# Nanobody substitutions against a Bacillaceae LytTr domain

The starting design was a 115-residue nanobody modelled against a LytTr DNA-binding domain-containing protein from Bacillaceae.

Target: MPVPYEEVMFLEAHNRKTWVQSERGTGTHKFTLSEVEFHLPEEMFLRCHRSYIINVNYIVEIQPDSHSTFLLVMKDGTKIPVSQTYASQFRRILSF

Starting binder: EVQLVESGGGLVQTGDSLRLSCAASGSSFGFLVAAWFRQAPGKQRELVARVLSPFITNYADFAKVRFTISRDTAKQTVYLQMSSLRPEDTAVYYCAVMRRYQKYWGQGTQVTVSS

Co-folded model of the target and the binder:
Amino acid sequence: MPVPYEEVMFLEAHNRKTWVQSERGTGTHKFTLSEVEFHLPEEMFLRCHRSYIINVNYIVEIQPDSHSTFLLVMKDGTKIPVSQTYASQFRRILSF
Amino acid sequence: EVQLVESGGGLVQTGDSLRLSCAASGSSFGFLVAAWFRQAPGKQRELVARVLSPFITNYADFAKVRFTISRDTAKQTVYLQMSSLRPEDTAVYYCAVMRRYQKYWGQGTQVTVSS
């Protein structure tokens, strides 16, 4: 990943590629989300969806969604879902 | 096992400021969420402040104006800046963090505010 972790807003699995979204633009990563997850700083990044890993420092708002799930509003305005599979772990973080 | 160490407590006068610090003992320790709680004698432990990101923080009503939680991610240190202290702020203040979905608590630091 050529972009510093601090500048990455989120990663997305799309078209069998791992896309890296940063404030400076979009890039790709050689590893899958599952592989990348184990290399990312755990104090900074969270898997919230099978298709998304987000940087918590770029979450500007957390909206409740239907069915006990969440919608994350990122600094660039992108809305990223927290799927039901990940919602319970996410609730533990929010209710800390 | 990781231990959290609070510091910065003490005896101060009404109106004074204090900065509490919390750091993990030993090597580097990453955490996702951090918080300060307090417990006065005979009372239940209560949330003072919690931080997830620069944009996602929570404060108890009594703390919203007078206290600021922050973290230094490079040092993995959590701070509570307390200003305009009052006798009712007298309590043991506890640092807490979440890592890998487990809670870790410090031993607490006493803050005593005299009239």

In sequential numbering, the binder's CDR1 lay against the target's Glu43, Leu46, Val56, Ile93 and terminal Phe96. CDR2 followed target residues 56 to 62 and hydrogen-bonded to the chain's end, while CDR3 reached Glu42 and the helix carrying Gln89, Arg92 and Ile93.

All structures and binding outcomes here were computed, and none was measured. Each variant was built on and compared with the incumbent, the best design up to that point.

## Ala35 to Val

Ala35 to Val gave no predicted change in affinity. Both side chains touched the target's Phe96, so the extra bulk seemed tolerated without helping.

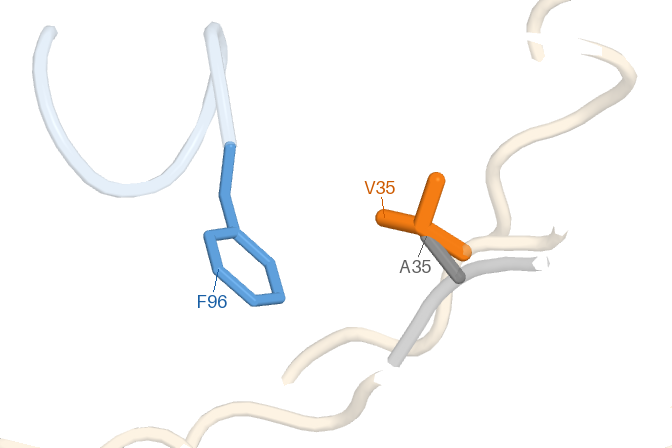
Ala35 to Val beside target Phe96, with the old side chain gray, the new one orange and target residues blue. The close-ups each come from a single predicted structure, whose polar contacts are dashed; a bond that most other predictions lack is treated as absent in the text.

## Phe55 to Trp and Ile56 to Val

Phe55 to Trp with Ile56 to Val likely made a far tighter binder, which became the incumbent. The larger ring kept the target's Val60 and exchanged Ile59 for Tyr58 and Lys75. The binder's shorter Val56 kept target Ile59, trading Glu61 and Ile62 for Val60. A broad ring beside a compact neighbour may have fitted this stretch better, though neither substitution was tested alone.

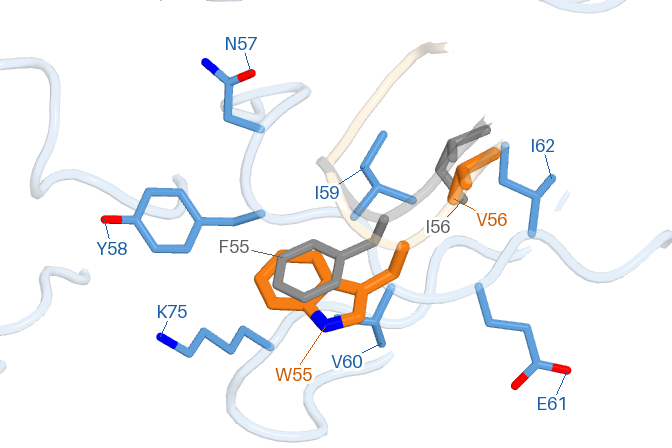
Phe55 to Trp and Ile56 to Val near target residues Asn57 to Ile62 and Lys75.

## Leu52 to Gln

Leu52 to Gln was predicted to destabilize the complex greatly. Leucine had rested against the target's Val56, whereas glutamine met Leu94 instead. A polar amide probably suited these hydrophobic surroundings poorly.

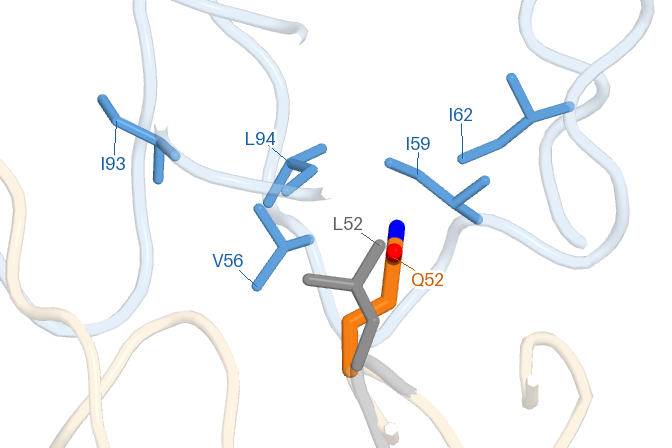
Leu52 to Gln among target Val56, Ile59, Ile62, Ile93 and Leu94.

## Val33 to Ile and Pro54 to Gly

Val33 to Ile with Pro54 to Gly was likely very detrimental to binding. Valine had contacted the target's Ile93 and Phe96, and proline had grazed Asn57. The variant could not be placed reliably, leaving crowding at 33 or a floppier CDR2 as conjectures.

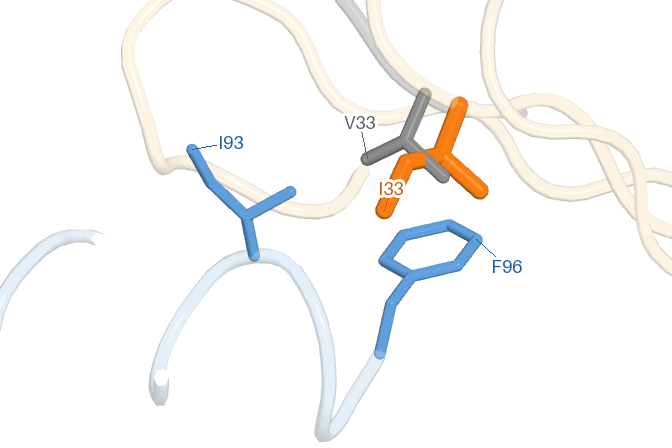
Val33 to Ile beside target Ile93 and Phe96.

## Phe31 to Trp and Arg100 to Asn

The variant with Phe31 to Trp and Arg100 to Asn was predicted to bind much like the incumbent. Either ring only brushed the target's Glu43. Asparagine replaced a salt bridge to target Glu42 with a hydrogen bond, suggesting that the charge was dispensable.

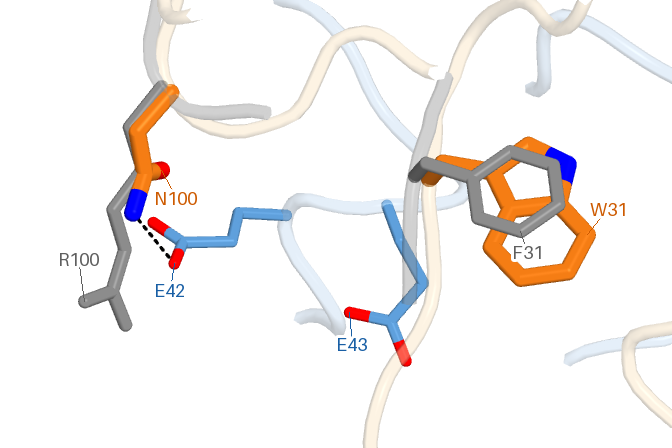
Phe31 to Trp and Arg100 to Asn near target Glu42 and Glu43.

## Leu32 to Lys and Ser53 to Arg

With Leu32 to Lys and Ser53 to Arg, predicted affinity fell sharply. Leucine had lain against the target's Glu43, Met44, Leu46 and Val56, while serine had touched Asn57 and hydrogen-bonded to the Ile59 backbone. No dependable binding arrangement emerged. Either long, charged side chain may have been hard to accommodate.

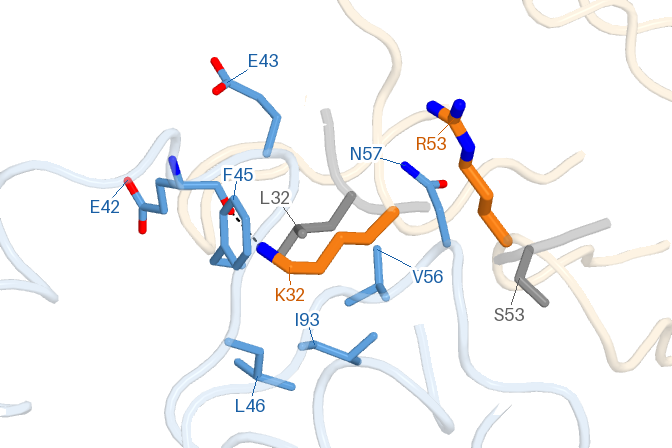
Leu32 to Lys and Ser53 to Arg near target Glu43, Leu46, Val56 and Asn57.

## Leu32 to Phe and Met98 to Val

Leu32 to Phe with Met98 to Val brought a predicted loss in affinity. Phenylalanine added contacts with the target's Glu42, Phe45 and Ile93. Valine kept target Phe96 but lacked methionine's reach to Arg92 and Ile93, and the binder's Tyr101 lost its backbone hydrogen bond to Arg92. A weaker hold on that helix was one possible cause.

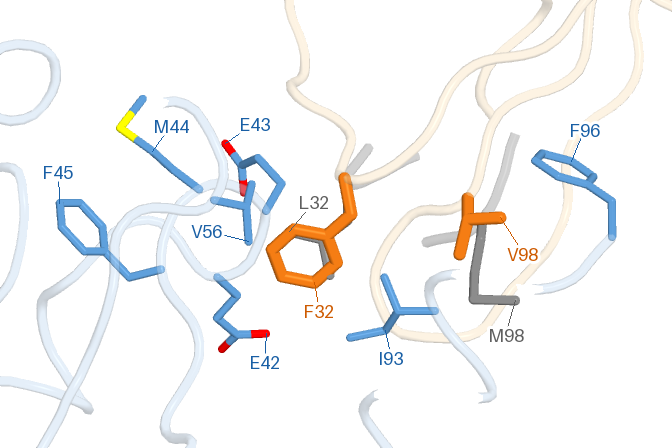
Leu32 to Phe and Met98 to Val near target Glu42, Phe45, Ile93 and Phe96.

## Gly30 to Lys

Gly30 to Lys likely made a looser binder. Lysine lay against the target's Glu43, which glycine had hardly reached. That contact did not explain the loss, but the loop may have needed glycine's backbone freedom.

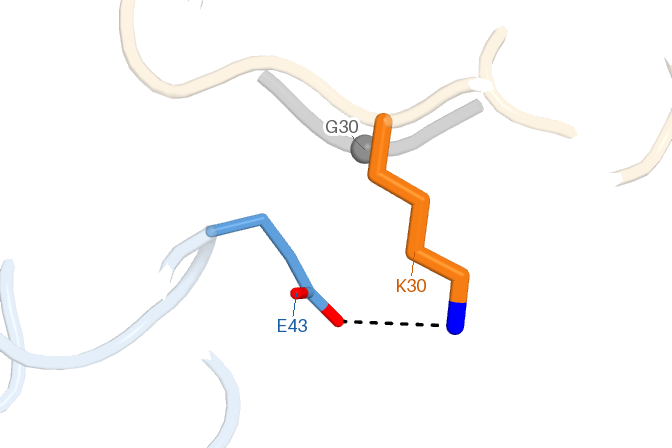
Gly30 to Lys beside target Glu43.

## Arg50 to Gln and Leu52 to Tyr

Arg50 to Gln with Leu52 to Tyr strongly destabilized the modelled complex. Arginine's hydrogen bonds to the backbone of the target's Leu94 and Phe96 gave way to glancing contact. Tyrosine left target Val56 to touch Leu94 and hydrogen-bond to its backbone. As with glutamine at 52, losing leucine's fit may have contributed.

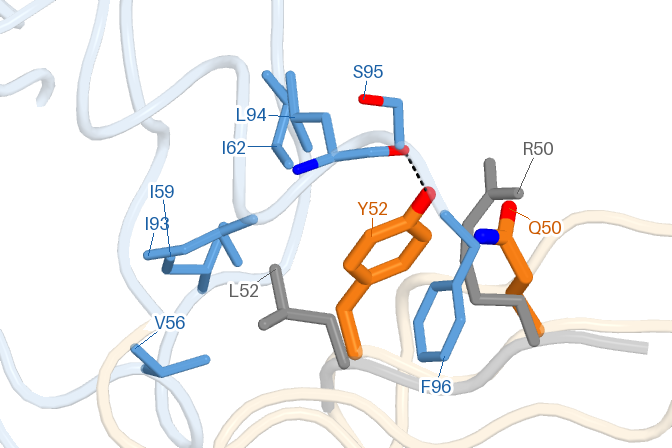
Arg50 to Gln and Leu52 to Tyr near target Val56, Leu94, Ser95 and Phe96.

## Phe31 to Tyr

Phe31 to Tyr was likely neutral for binding. Like phenylalanine and tryptophan, tyrosine only skimmed the target's Glu43, consistent with a peripheral position.

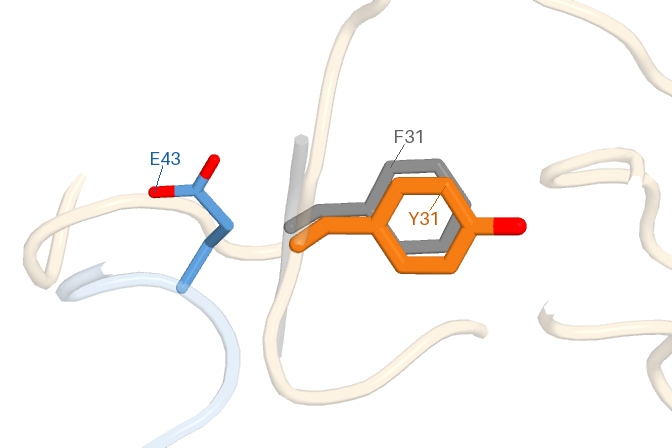
Phe31 to Tyr beside target Glu43.

## Val33 to Ala

The Val33 to Ala variant was a stronger predicted binder and became the incumbent. Alanine kept the target's Phe96 and gave up Ile93, which the binder's Leu32 now reached. Less bulk may have let CDR1 settle better, in keeping with the poor showing of the pair containing Ile33.

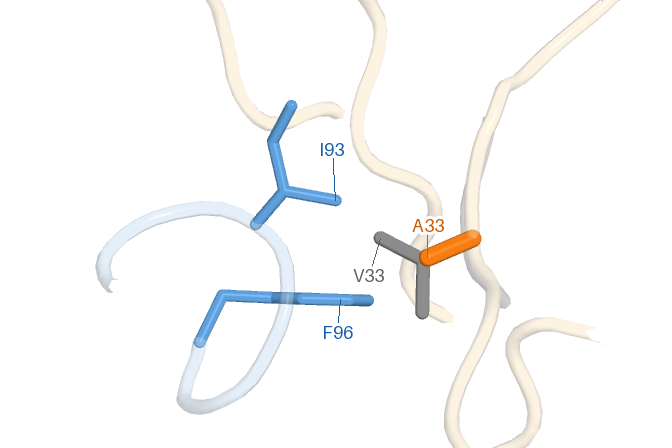
Val33 to Ala beside target Ile93 and Phe96.

## Arg50 to Tyr

With Arg50 to Tyr, predicted affinity held steady. Arginine had hydrogen-bonded to the backbone of the target's Leu94 and Phe96. Tyrosine leaned against both and bonded to the Ile93 backbone instead, apparently an even trade.

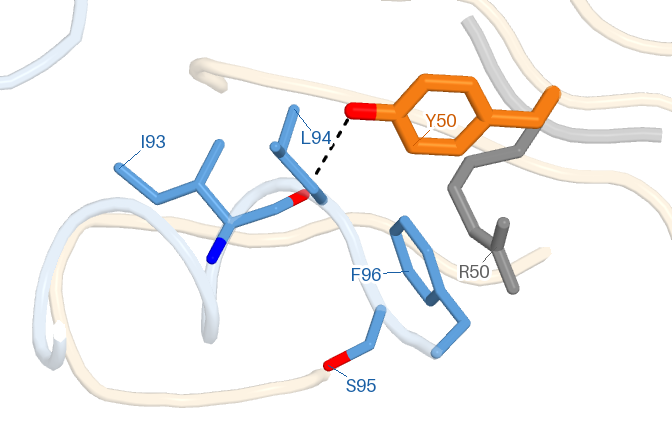
Arg50 to Tyr near target residues Ile93 to Phe96.

## Leu32 to Ile and Ala96 to Gly

Leu32 to Ile with Ala96 to Gly produced a computed loss in affinity. Isoleucine kept leucine's partners and added the target's Glu42, while the binder's residue 96 stayed at the fringe of target Phe96. The contacts offered no explanation.

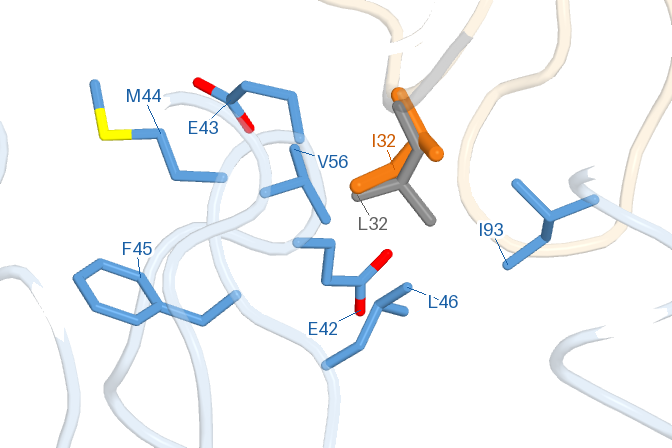
Leu32 to Ile among target Glu42, Glu43, Met44, Leu46, Val56 and Ile93.

## Ala34 to Gly and Thr57 to Lys

Ala34 to Gly with Thr57 to Lys likely made a tighter binder, and both were carried into the new incumbent. Before and after, position 34 scarcely met the target's Phe96 and position 57 had no persistent target contact. The gain may have been indirect and could not be assigned to either.

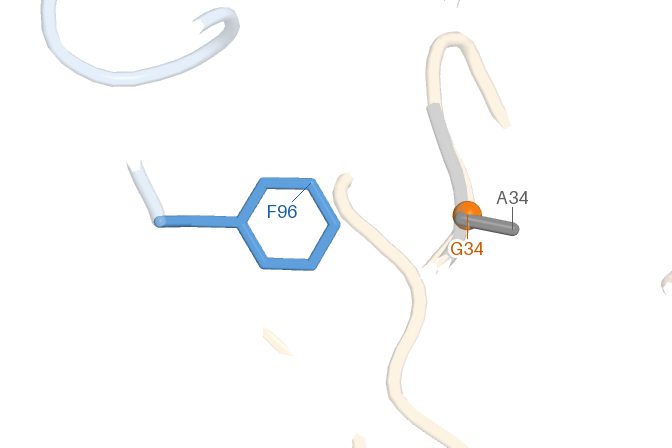
Ala34 to Gly near target Phe96.

## Leu32 to Val and Arg50 to Leu

Leu32 to Val with Arg50 to Leu left the complex's predicted stability about unchanged. Valine kept the target's Glu43 and Val56 but lost Met44, Leu46 and Ile93. Leucine at 50 replaced hydrogen bonds to the target backbone with packing against Leu94, Ser95 and Phe96. New hydrogen bonds from the binder's Arg71 to target Glu43 and Asn57 may have helped offset the losses.

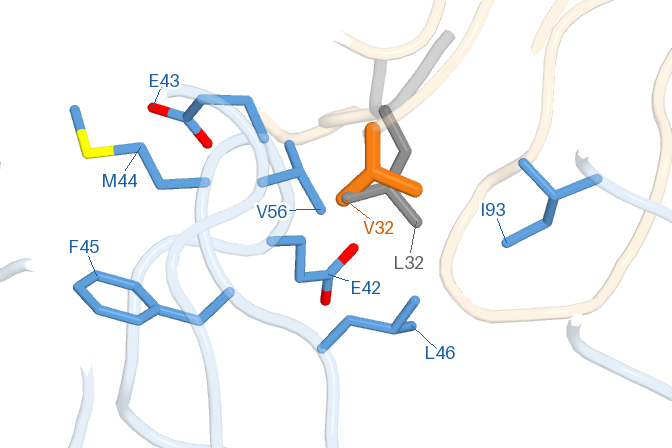
Leu32 to Val near target Glu43, Met44, Leu46, Val56 and Ile93.

## Ala35 to Pro and Leu52 to Phe

Ala35 to Pro with Leu52 to Phe was likely highly detrimental to binding. Proline still touched the target's Phe96, and phenylalanine extended beyond target Val56 to Ile59, Ile62, Phe90, Ile93 and Leu94. Despite these added contacts, the ring may have been too bulky, or proline may have distorted the binder's backbone.

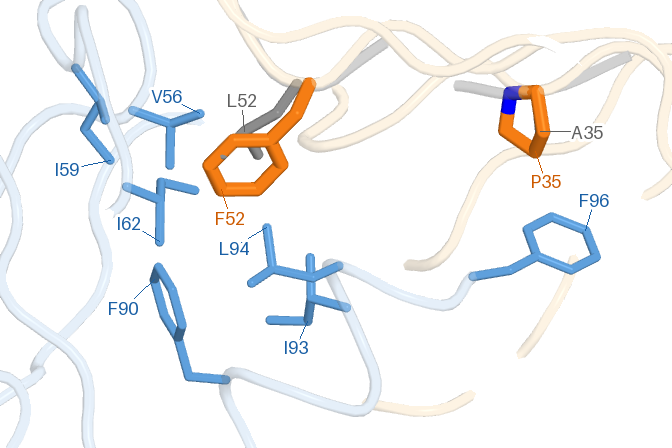
Ala35 to Pro and Leu52 to Phe near target Val56, Ile62, Phe90, Leu94 and Phe96.

## The final design and what the target favors

The best design combined Val33 to Ala, Ala34 to Gly, Phe55 to Trp, Ile56 to Val and Thr57 to Lys. It had a confidently modelled interface and was predicted to bind far better than the start.

Final binder: EVQLVESGGGLVQTGDSLRLSCAASGSSFGFLAGAWFRQAPGKQRELVARVLSPWVKNYADFAKVRFTISRDTAKQTVYLQMSSLRPEDTAVYYCAVMRRYQKYWGQGTQVTVSS

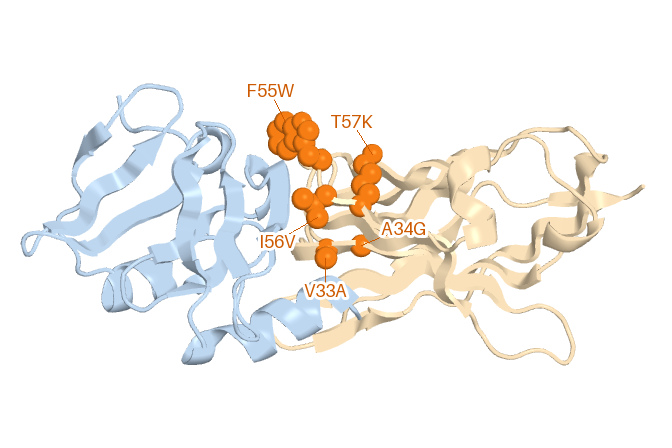
The final complex, with the target pale blue, the binder pale orange and side chains differing from the start as orange spheres.

The predictions favored a largely hydrophobic interface with carefully sized side chains. In CDR2, that meant Leu52 against the target's Val56, and Trp55 paired with Val56 along target residues 58 to 60, with the ring reaching Lys75. In CDR1, it meant an aliphatic residue at 32, with leucine the safest choice, and a small Ala33 beside target Phe96. The binder's Met98 bridged target Arg92, Ile93 and Phe96, and the Gly34 and Lys57 pair helped for unclear reasons.

Binder position 31 accepted different aromatics, 35 accepted valine, and 50 and 100 did not appear to need a positive charge. The predictions argued against lysine at 30, polar or aromatic replacements at 52, and long charged residues at 32 and 53 together, although only Lys30 and Gln52 were tested singly. Additional contacts alone did not reliably improve predicted binding.